The target is a barstar family protein from Bradyrhizobium. Its binding site has two parts: an extended stretch of strand near the N-terminus, whose backbone is available for hydrogen bonding, and an adjoining surface formed by the C-terminal helix and the loop before it.

Target sequence: MVRHKEALTLVEMSDSDFCEYGWKLARDDPATSVRFVRGRKMRTLAGVFDEFSAACQFPYYFGENYAALAECLGDLDWLNSSRFVLMISGFSELLAEEPVEMAALGRALATSIDEYNRSRQTSESAKSLFRVVVNGAAPHDVNQRSFFAAVATA

Starting design, a 67-residue minibinder: MRRFKVSVYAGDEEIVVYIEIDEEEIEAEDVLLDVMELFSDSEDIRTVEVFEVVDGEEVFSFRVELV

A model of the two together, with the target as the first chain:
Amino acid sequence: MVRHKEALTLVEMSDSDFCEYGWKLARDDPATSVRFVRGRKMRTLAGVFDEFSAACQFPYYFGENYAALAECLGDLDWLNSSRFVLMISGFSELLAEEPVEMAALGRALATSIDEYNRSRQTSESAKSLFRVVVNGAAPHDVNQRSFFAAVATA
Amino acid sequence: MRRFKVSVYAGDEEIVVYIEIDEEEIEAEDVLLDVMELFSDSEDIRTVEVFEVVDGEEVFSFRVELV
């Protein structure tokens, strides 16, 4: 039996089109929550934790580390939805000041996707319920490749 | 807006990456190359297939077999 993994979508569009793309997903499906995180605000790891926490409404006691991030993103029960889409804009700026952290962030997201999907899985072959949509990718970038490979294989 | 589905077959897994581009002159081969860069360190890949998704229907474009 072939295991199916489809968490990753890469797009190239203007910021305004990206915003509409994400809101259309939420309008078209009330069971889907859509949250935007901005690469411009996430040039450092501290920025990543702040942006994710604010955008996804993490509990006030969020610990600001990878384990806490994976736990919160793998949960998301407070959003009251059965599907989740994380929209990442300005991807070229993500961790631009700390590029060595890209692989670890990718792994934390992969862990989150796996946990989210498992906690909501039906009796049939599961499709990815947690999806990541990235605007402005440069797949030839070594650090971006490690991030995308981790997310795509979740 | 053009949407592609790229299926990467590695071991017992099918890994799907969707690509959406607002560009009419993009070719399926360019899409495949971009996705293959994501897996440039992998040695498990056997097959990569590219489909263009038109009105929700997957239209096969081409396949590459890797050794």

All structures and binding changes described here are computed predictions, not measurements.

In the starting design, the binder's second strand runs along the target's N-terminal stretch, with binder residues 12, 14, 16, 18 and 20 forming backbone hydrogen bonds to it. Between them, binder I15 rests against target A152 and T153, V17 against target L8, and I19 against target L10. The binder's first helix meets target P139, R145, F148 and A152. Each variant is made from the best design so far and compared with it.

The first variant is R3->K + I19->K. Binder R3, in the first strand, only grazes target Y21, while I19 lies against target L10. Predicted binding is essentially unchanged, and the starting design stays. K3 has no steady contact and K19 only brushes L10, so close hydrophobic packing at position 19 appears dispensable, at least in this pairing.

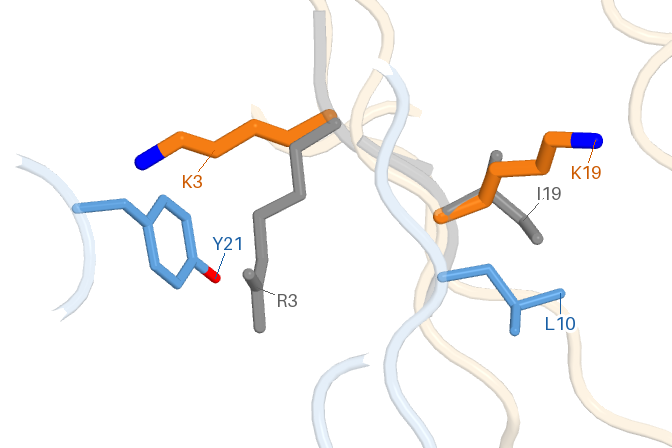
Binder R3->K + I19->K with target L10 and Y21; in the close-ups, old side chains are gray, new ones orange and target residues blue. In every panel, a dashed line is a polar contact in that particular model; only those that persist from model to model count as bonds in the text.

L38->E replaces a leucine in the binder's helix that touches target P139 and F148. The variant is a much poorer predicted binder, and no reliable complex is obtained. The likely cause is the cost of taking a carboxylate out of water and placing it against nonpolar rings.

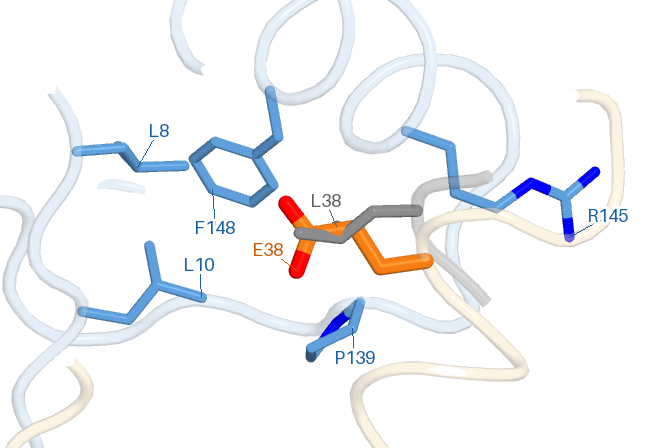
L38->E, overlaid on the earlier design's pose, with target L8, L10, P139, R145 and F148.

At the end of the binder's second strand, I21->N replaces an isoleucine that has only marginal contact with target E12. Predicted binding is improved, and the replacement is carried forward. The asparagine is just as peripheral, but binder D22 now rests against target M13, while binder E13 loses its packing on target K5. A polar residue may let the end of the strand settle differently, although its own contacts do not explain the gain.

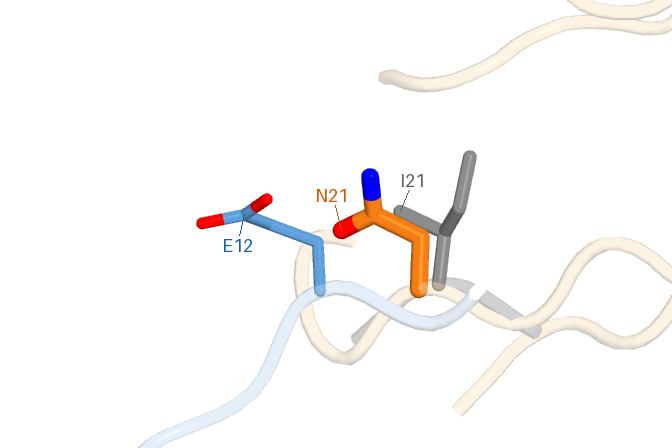
I21->N beside target E12.

Y18->D alters the middle of the paired strand, where the tyrosine lies against target T9 and bonds through its backbone to target L8 and L10. It is expected to reduce affinity. Aspartate keeps those contacts but brings a negative charge close to target E6. Elsewhere, binder I15, V17 and D34 lose their packing on target K5, L8 and P139, although binder D41 gains a salt bridge to target R145. Charge repulsion plausibly disturbs the fit.

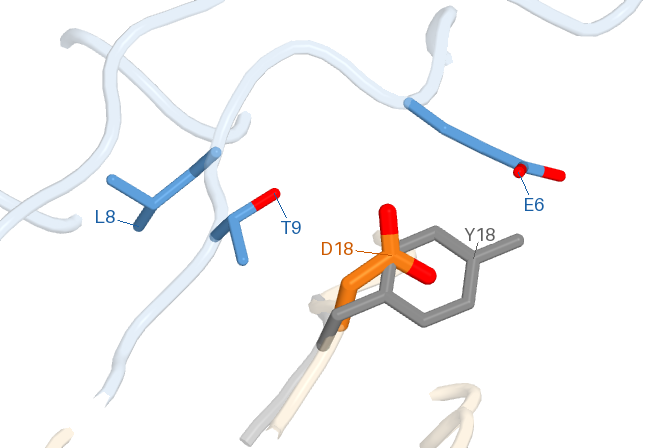
Y18->D with target E6, L8 and T9.

In the binder's helix, E37->N replaces a glutamate that touches target P139 and H140 and holds target R145 by both a salt bridge and a backbone hydrogen bond. The replacement is predicted to be neutral and is not retained. Asparagine makes only glancing contact with P139 and R145. The salt bridge seems to contribute little overall, as is common where water competes for charged groups.

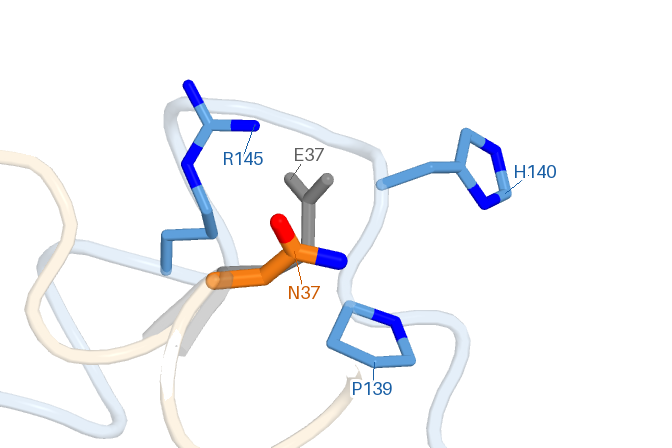
E37->N with target P139, H140 and R145.

I15->L + D22->M changes two separate parts of the paired segment. Binder I15 sits against target K5, A152 and T153; binder D22 pairs with the backbone of target E12, touches target M13 and lies near the like-charged target D17. Predicted binding is greatly reduced, with no dependable placement of the binder. Leucine may fit the strand less well than the β-branched isoleucine, but either replacement could be responsible.

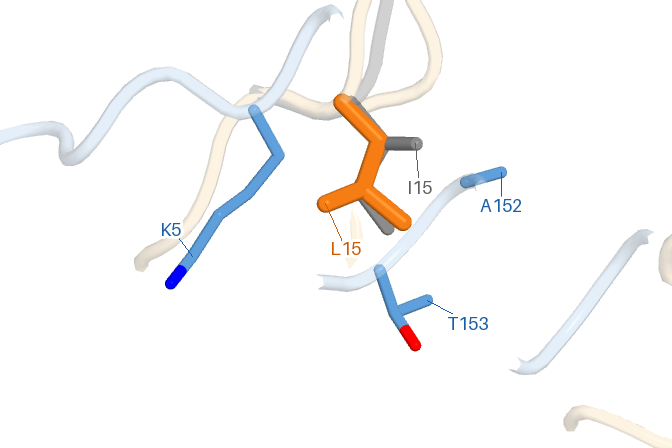
I15->L, overlaid on the earlier design's pose, with target K5, A152 and T153.

F39->I exchanges the aromatic residue through which the binder's helix touches target A152. The result is a poorer predicted binder. Isoleucine makes no steady contact with the target, which suggests that this position needs reach as well as hydrophobicity.

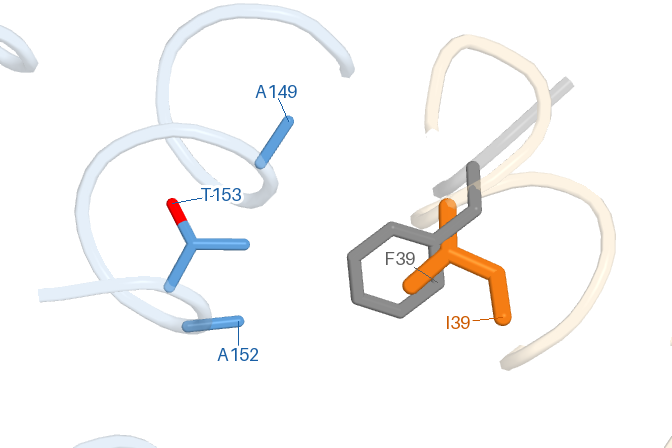
F39->I with target A149, A152 and T153.

I15->E + L38->A involves both strand and helix: binder I15 contacts target K5, A152 and T153, and binder L38 meets target F148. The pair is expected to reduce affinity severely, and no trustworthy complex emerges. A charge in place of one nonpolar side chain and a methyl group in place of another probably weaken the packing against the target's C-terminal helix, though their shares of the loss cannot be separated.

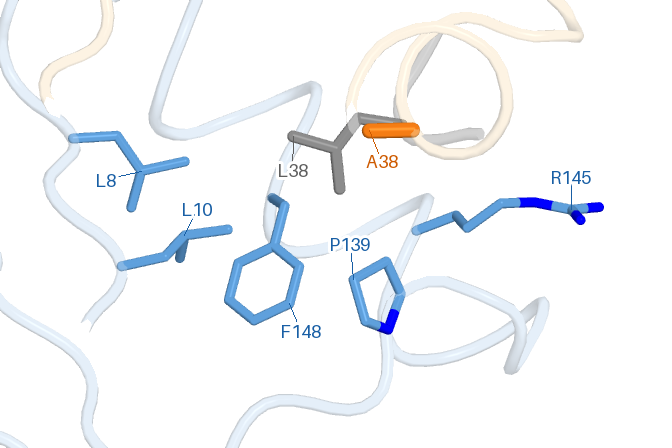
L38->A, overlaid on the earlier design's pose, with target L8, L10, P139, R145 and F148.

D12->Y + E13->Q falls at the entrance to the second strand. Binder D12 shares a backbone hydrogen bond with target R3, and binder E13 skims target V2, R3 and K5. The pair is predicted to be deleterious. The backbone bond survives, Q13 skims the same residues and target T153, and binder N21 gains packing on target E12. These contacts offer no clear reason for the loss.

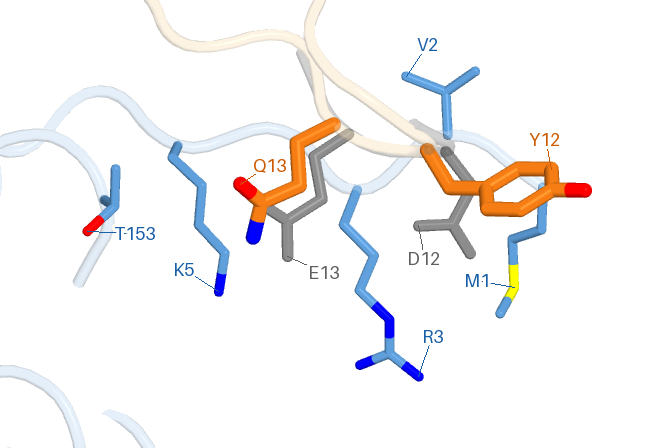
D12->Y + E13->Q with target M1, V2, R3, K5 and T153.

In the loop after the binder's helix, S40->P replaces a serine that hydrogen-bonds to target R145. Predicted binding falls sharply, and the bound arrangement becomes uncertain. Proline has neither a hydroxyl nor a backbone NH, and its ring restricts the main chain, so it may both break the bond and distort the exit from the helix.

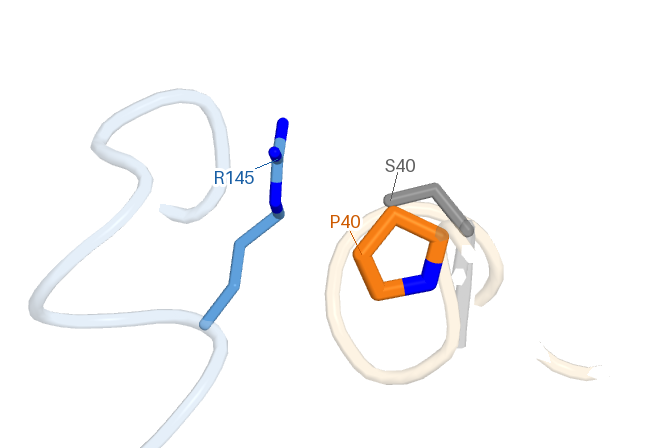
S40->P, overlaid on the earlier design's pose, with target R145.

D12->I + Y18->E replaces two residues that pair with the target's backbone, binder D12 with target R3 and binder Y18 with target L8 and L10; the tyrosine also touches target T9. This is a far poorer predicted binder, without a well-defined position on the target. Glutamate may be repelled by target E6, as suggested for aspartate at the same position, but the replacement at 12 could also contribute.

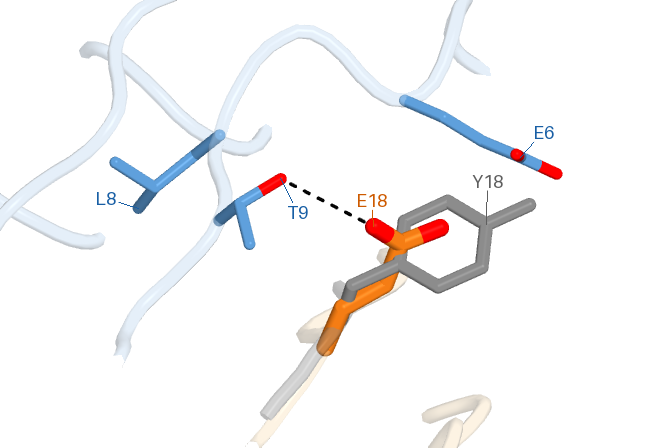
Y18->E with target E6, L8 and T9.

L38->I exchanges the helix leucine that rests against target F148 for its isomer. Predicted binding is greatly improved, and this variant, which also carries N21, becomes the best design so far. Isoleucine keeps the contact with F148 and adds one with target A149. Since size and hydrophobicity hardly change, the gain probably comes from shape, with a branch nearer the backbone fitting this face of the target's helix more closely.

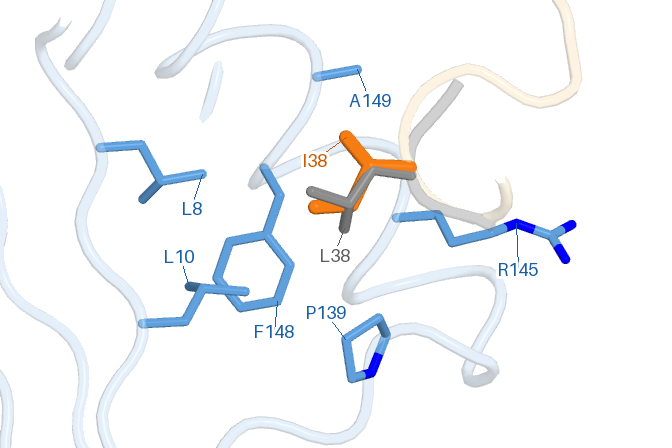
L38->I with target L8, L10, P139, R145, F148 and A149.

I26->V shortens a binder loop residue that has no persistent contact with the target. Predicted binding is about the same, and isoleucine stays. Valine likewise makes no lasting contact, consistent with a position outside the interface.

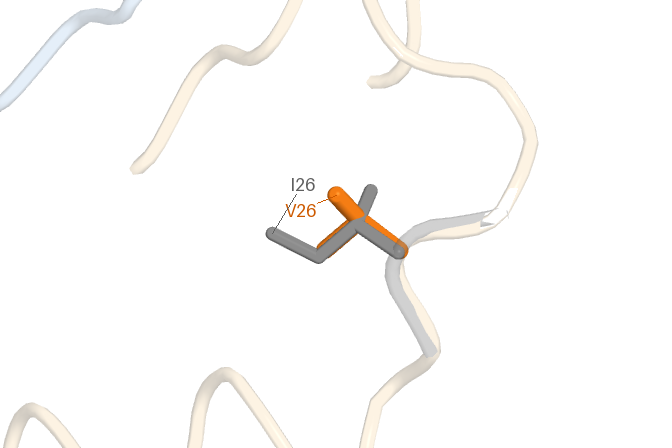
I26->V, with no target residue near enough to be drawn.

D12->E lengthens the acidic loop residue whose backbone bonds to target R3. The replacement is predicted to be neutral and is not adopted. Glutamate preserves both the bond and the charge, so the exact length of this side chain seems unimportant.

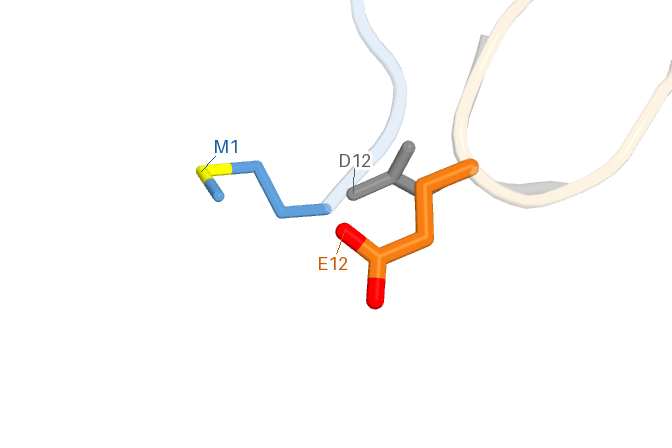
D12->E with target M1.

S40->D replaces the serine after the helix, which in the best design so far only grazes target R145. Predicted binding is reduced. The aspartate does form a salt bridge with R145, so the contacts leave the loss unexplained. In general, a new ion pair need not repay the cost of partly desolvating its charges.

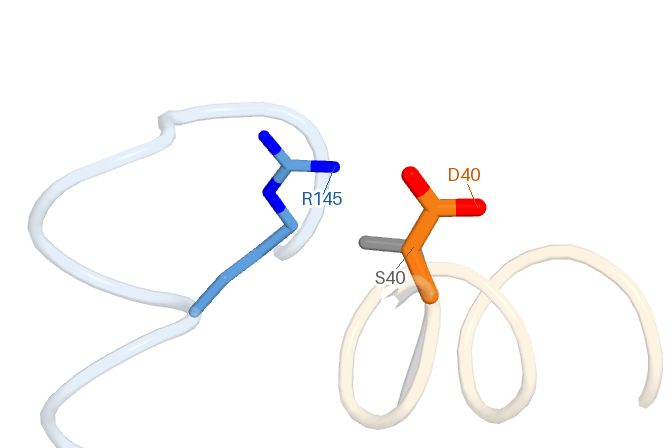
S40->D with target R145.

In N21->V + I38->A, the binder's asparagine has only slight contact with target E12, while its isoleucine lies against target F148 and A149. The combination is predicted to be strongly deleterious. V21 makes no stable contact, and A38 touches target R145 and F148 but not A149. The packing also shifts elsewhere: binder V17 moves from target L8 to F148, binder D34 moves from target P139 to A138, binder I19 leaves target L10, and binder I26 meets target E12. The interface may be rearranging around the space left by the small alanine, although the valine's part is not isolated.

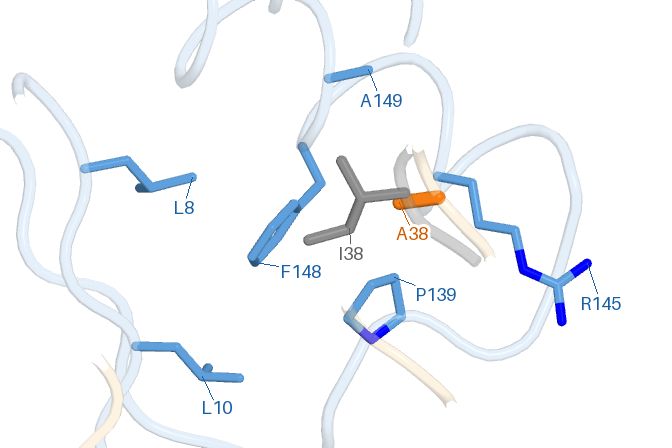
I38->A with target L8, L10, P139, R145, F148 and A149.

M1->F + E20->N changes the binder's first residue, which touches target M13, and a glutamate in the paired strand. That glutamate bonds to the backbone of target L10 and E12, lies against target V11 and Y21, and hydrogen-bonds to Y21. The variant is a poorer predicted binder. F1 still touches M13, and N20 keeps the backbone bonds and the contact with V11, but both interactions with Y21 disappear. Asparagine may be too short to reach the tyrosine, though an effect of the phenylalanine cannot be excluded.

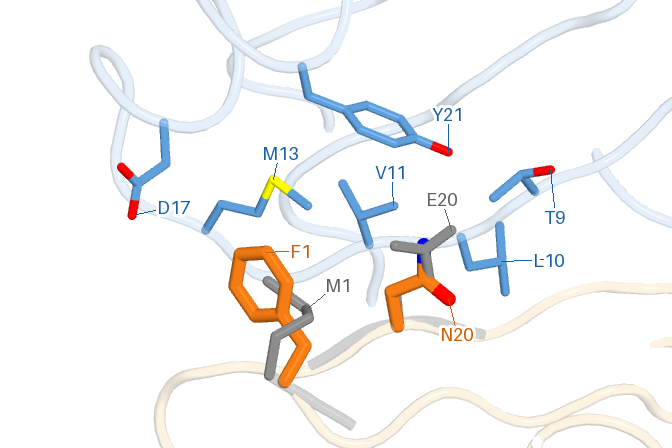
M1->F + E20->N with target T9, L10, V11, M13, D17 and Y21.

E20->I + D22->E replaces the same glutamate over target V11 and Y21, along with the aspartate that pairs with target E12 and touches target M13. The pair is expected to enhance affinity, and both replacements are carried forward. I20 gives up the hydrogen bond to Y21 but keeps the backbone pairing and spreads its packing across target T9, V11, M13 and Y21. E22 retains the aspartate's contacts and adds a hydrogen bond to the backbone of target S14, while remaining near the like-charged target D17. Broader nonpolar coverage, the longer reach of glutamate, or both may account for the gain.

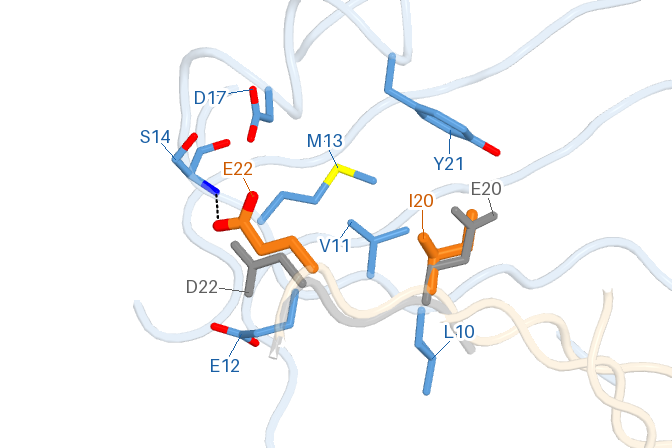
E20->I + D22->E with target L10, V11, E12, M13, S14, D17 and Y21.

I26->V is now made in this new background, where the loop isoleucine again has no steady contact with the target. Predicted binding is greatly reduced, and the binder cannot be placed with confidence. Interface contacts do not explain why a previously neutral replacement behaves this way. It may affect the binder's own packing differently here, or the prediction may be sensitive to small sequence changes.

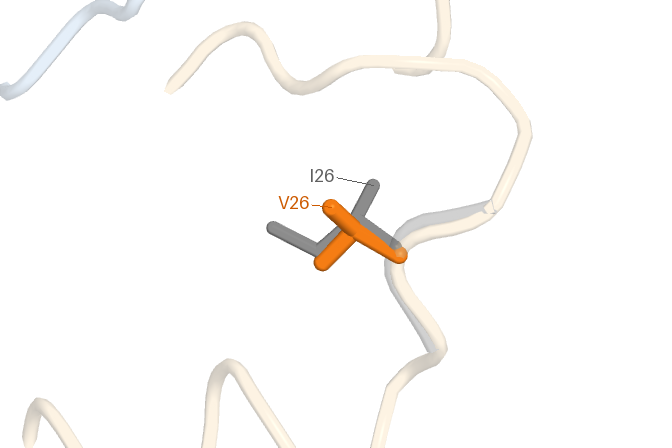
I26->V, overlaid on the earlier design's pose, with no target residue near enough to be drawn.

The best design overall carries E20->I + I21->N + D22->E + L38->I. It is a much better predicted binder than the starting design, and its interface is modelled with confidence.

Final design: MRRFKVSVYAGDEEIVVYIINEEEEIEAEDVLLDVMEIFSDSEDIRTVEVFEVVDGEEVFSFRVELV

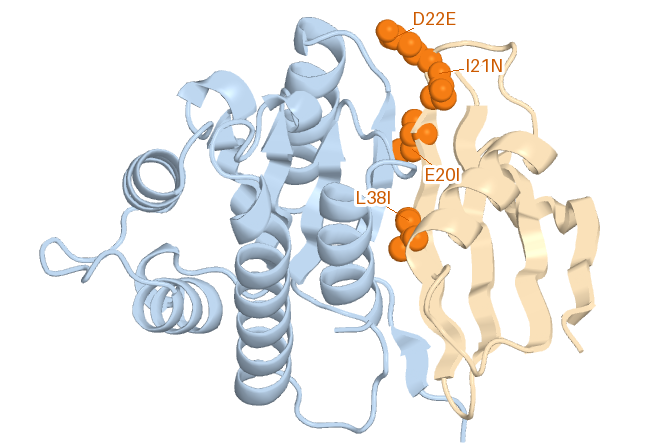
The whole final complex, with the target in pale blue, the binder in pale orange and the side chains that differ from the start as orange spheres.

Against this target, the predictions favor a binder strand that pairs with the backbone from target R3 to E12, supported by a helix that presents nonpolar side chains to the target's C-terminal helix. The clearest preference is at binder position 38, where isoleucine fits target F148 and A149 better than leucine, while glutamate and both variants containing alanine fare badly. Next to it, position 39 favors phenylalanine, which reaches target A152, over isoleucine.

Along the binder's strand, the favored design has isoleucine at 15 against target K5, A152 and T153, tyrosine at 18 beside target E6 and T9, and asparagine at 21. Isoleucine at 20, covering the patch around target V11 and Y21, is favored together with glutamate at 22, which reaches the backbone of target S14. The evidence for positions 15, 20 and 22 comes only from paired replacements.

The predictions argue against an acidic residue at binder position 18 or 38, against proline or aspartate in place of S40, and against shortening I26 in the final design. Salt bridges to target R145 appear to offer little, since removing one is predicted to be neutral and adding one deleterious. What the predictions favor is well-fitted nonpolar packing around an intact run of backbone hydrogen bonds.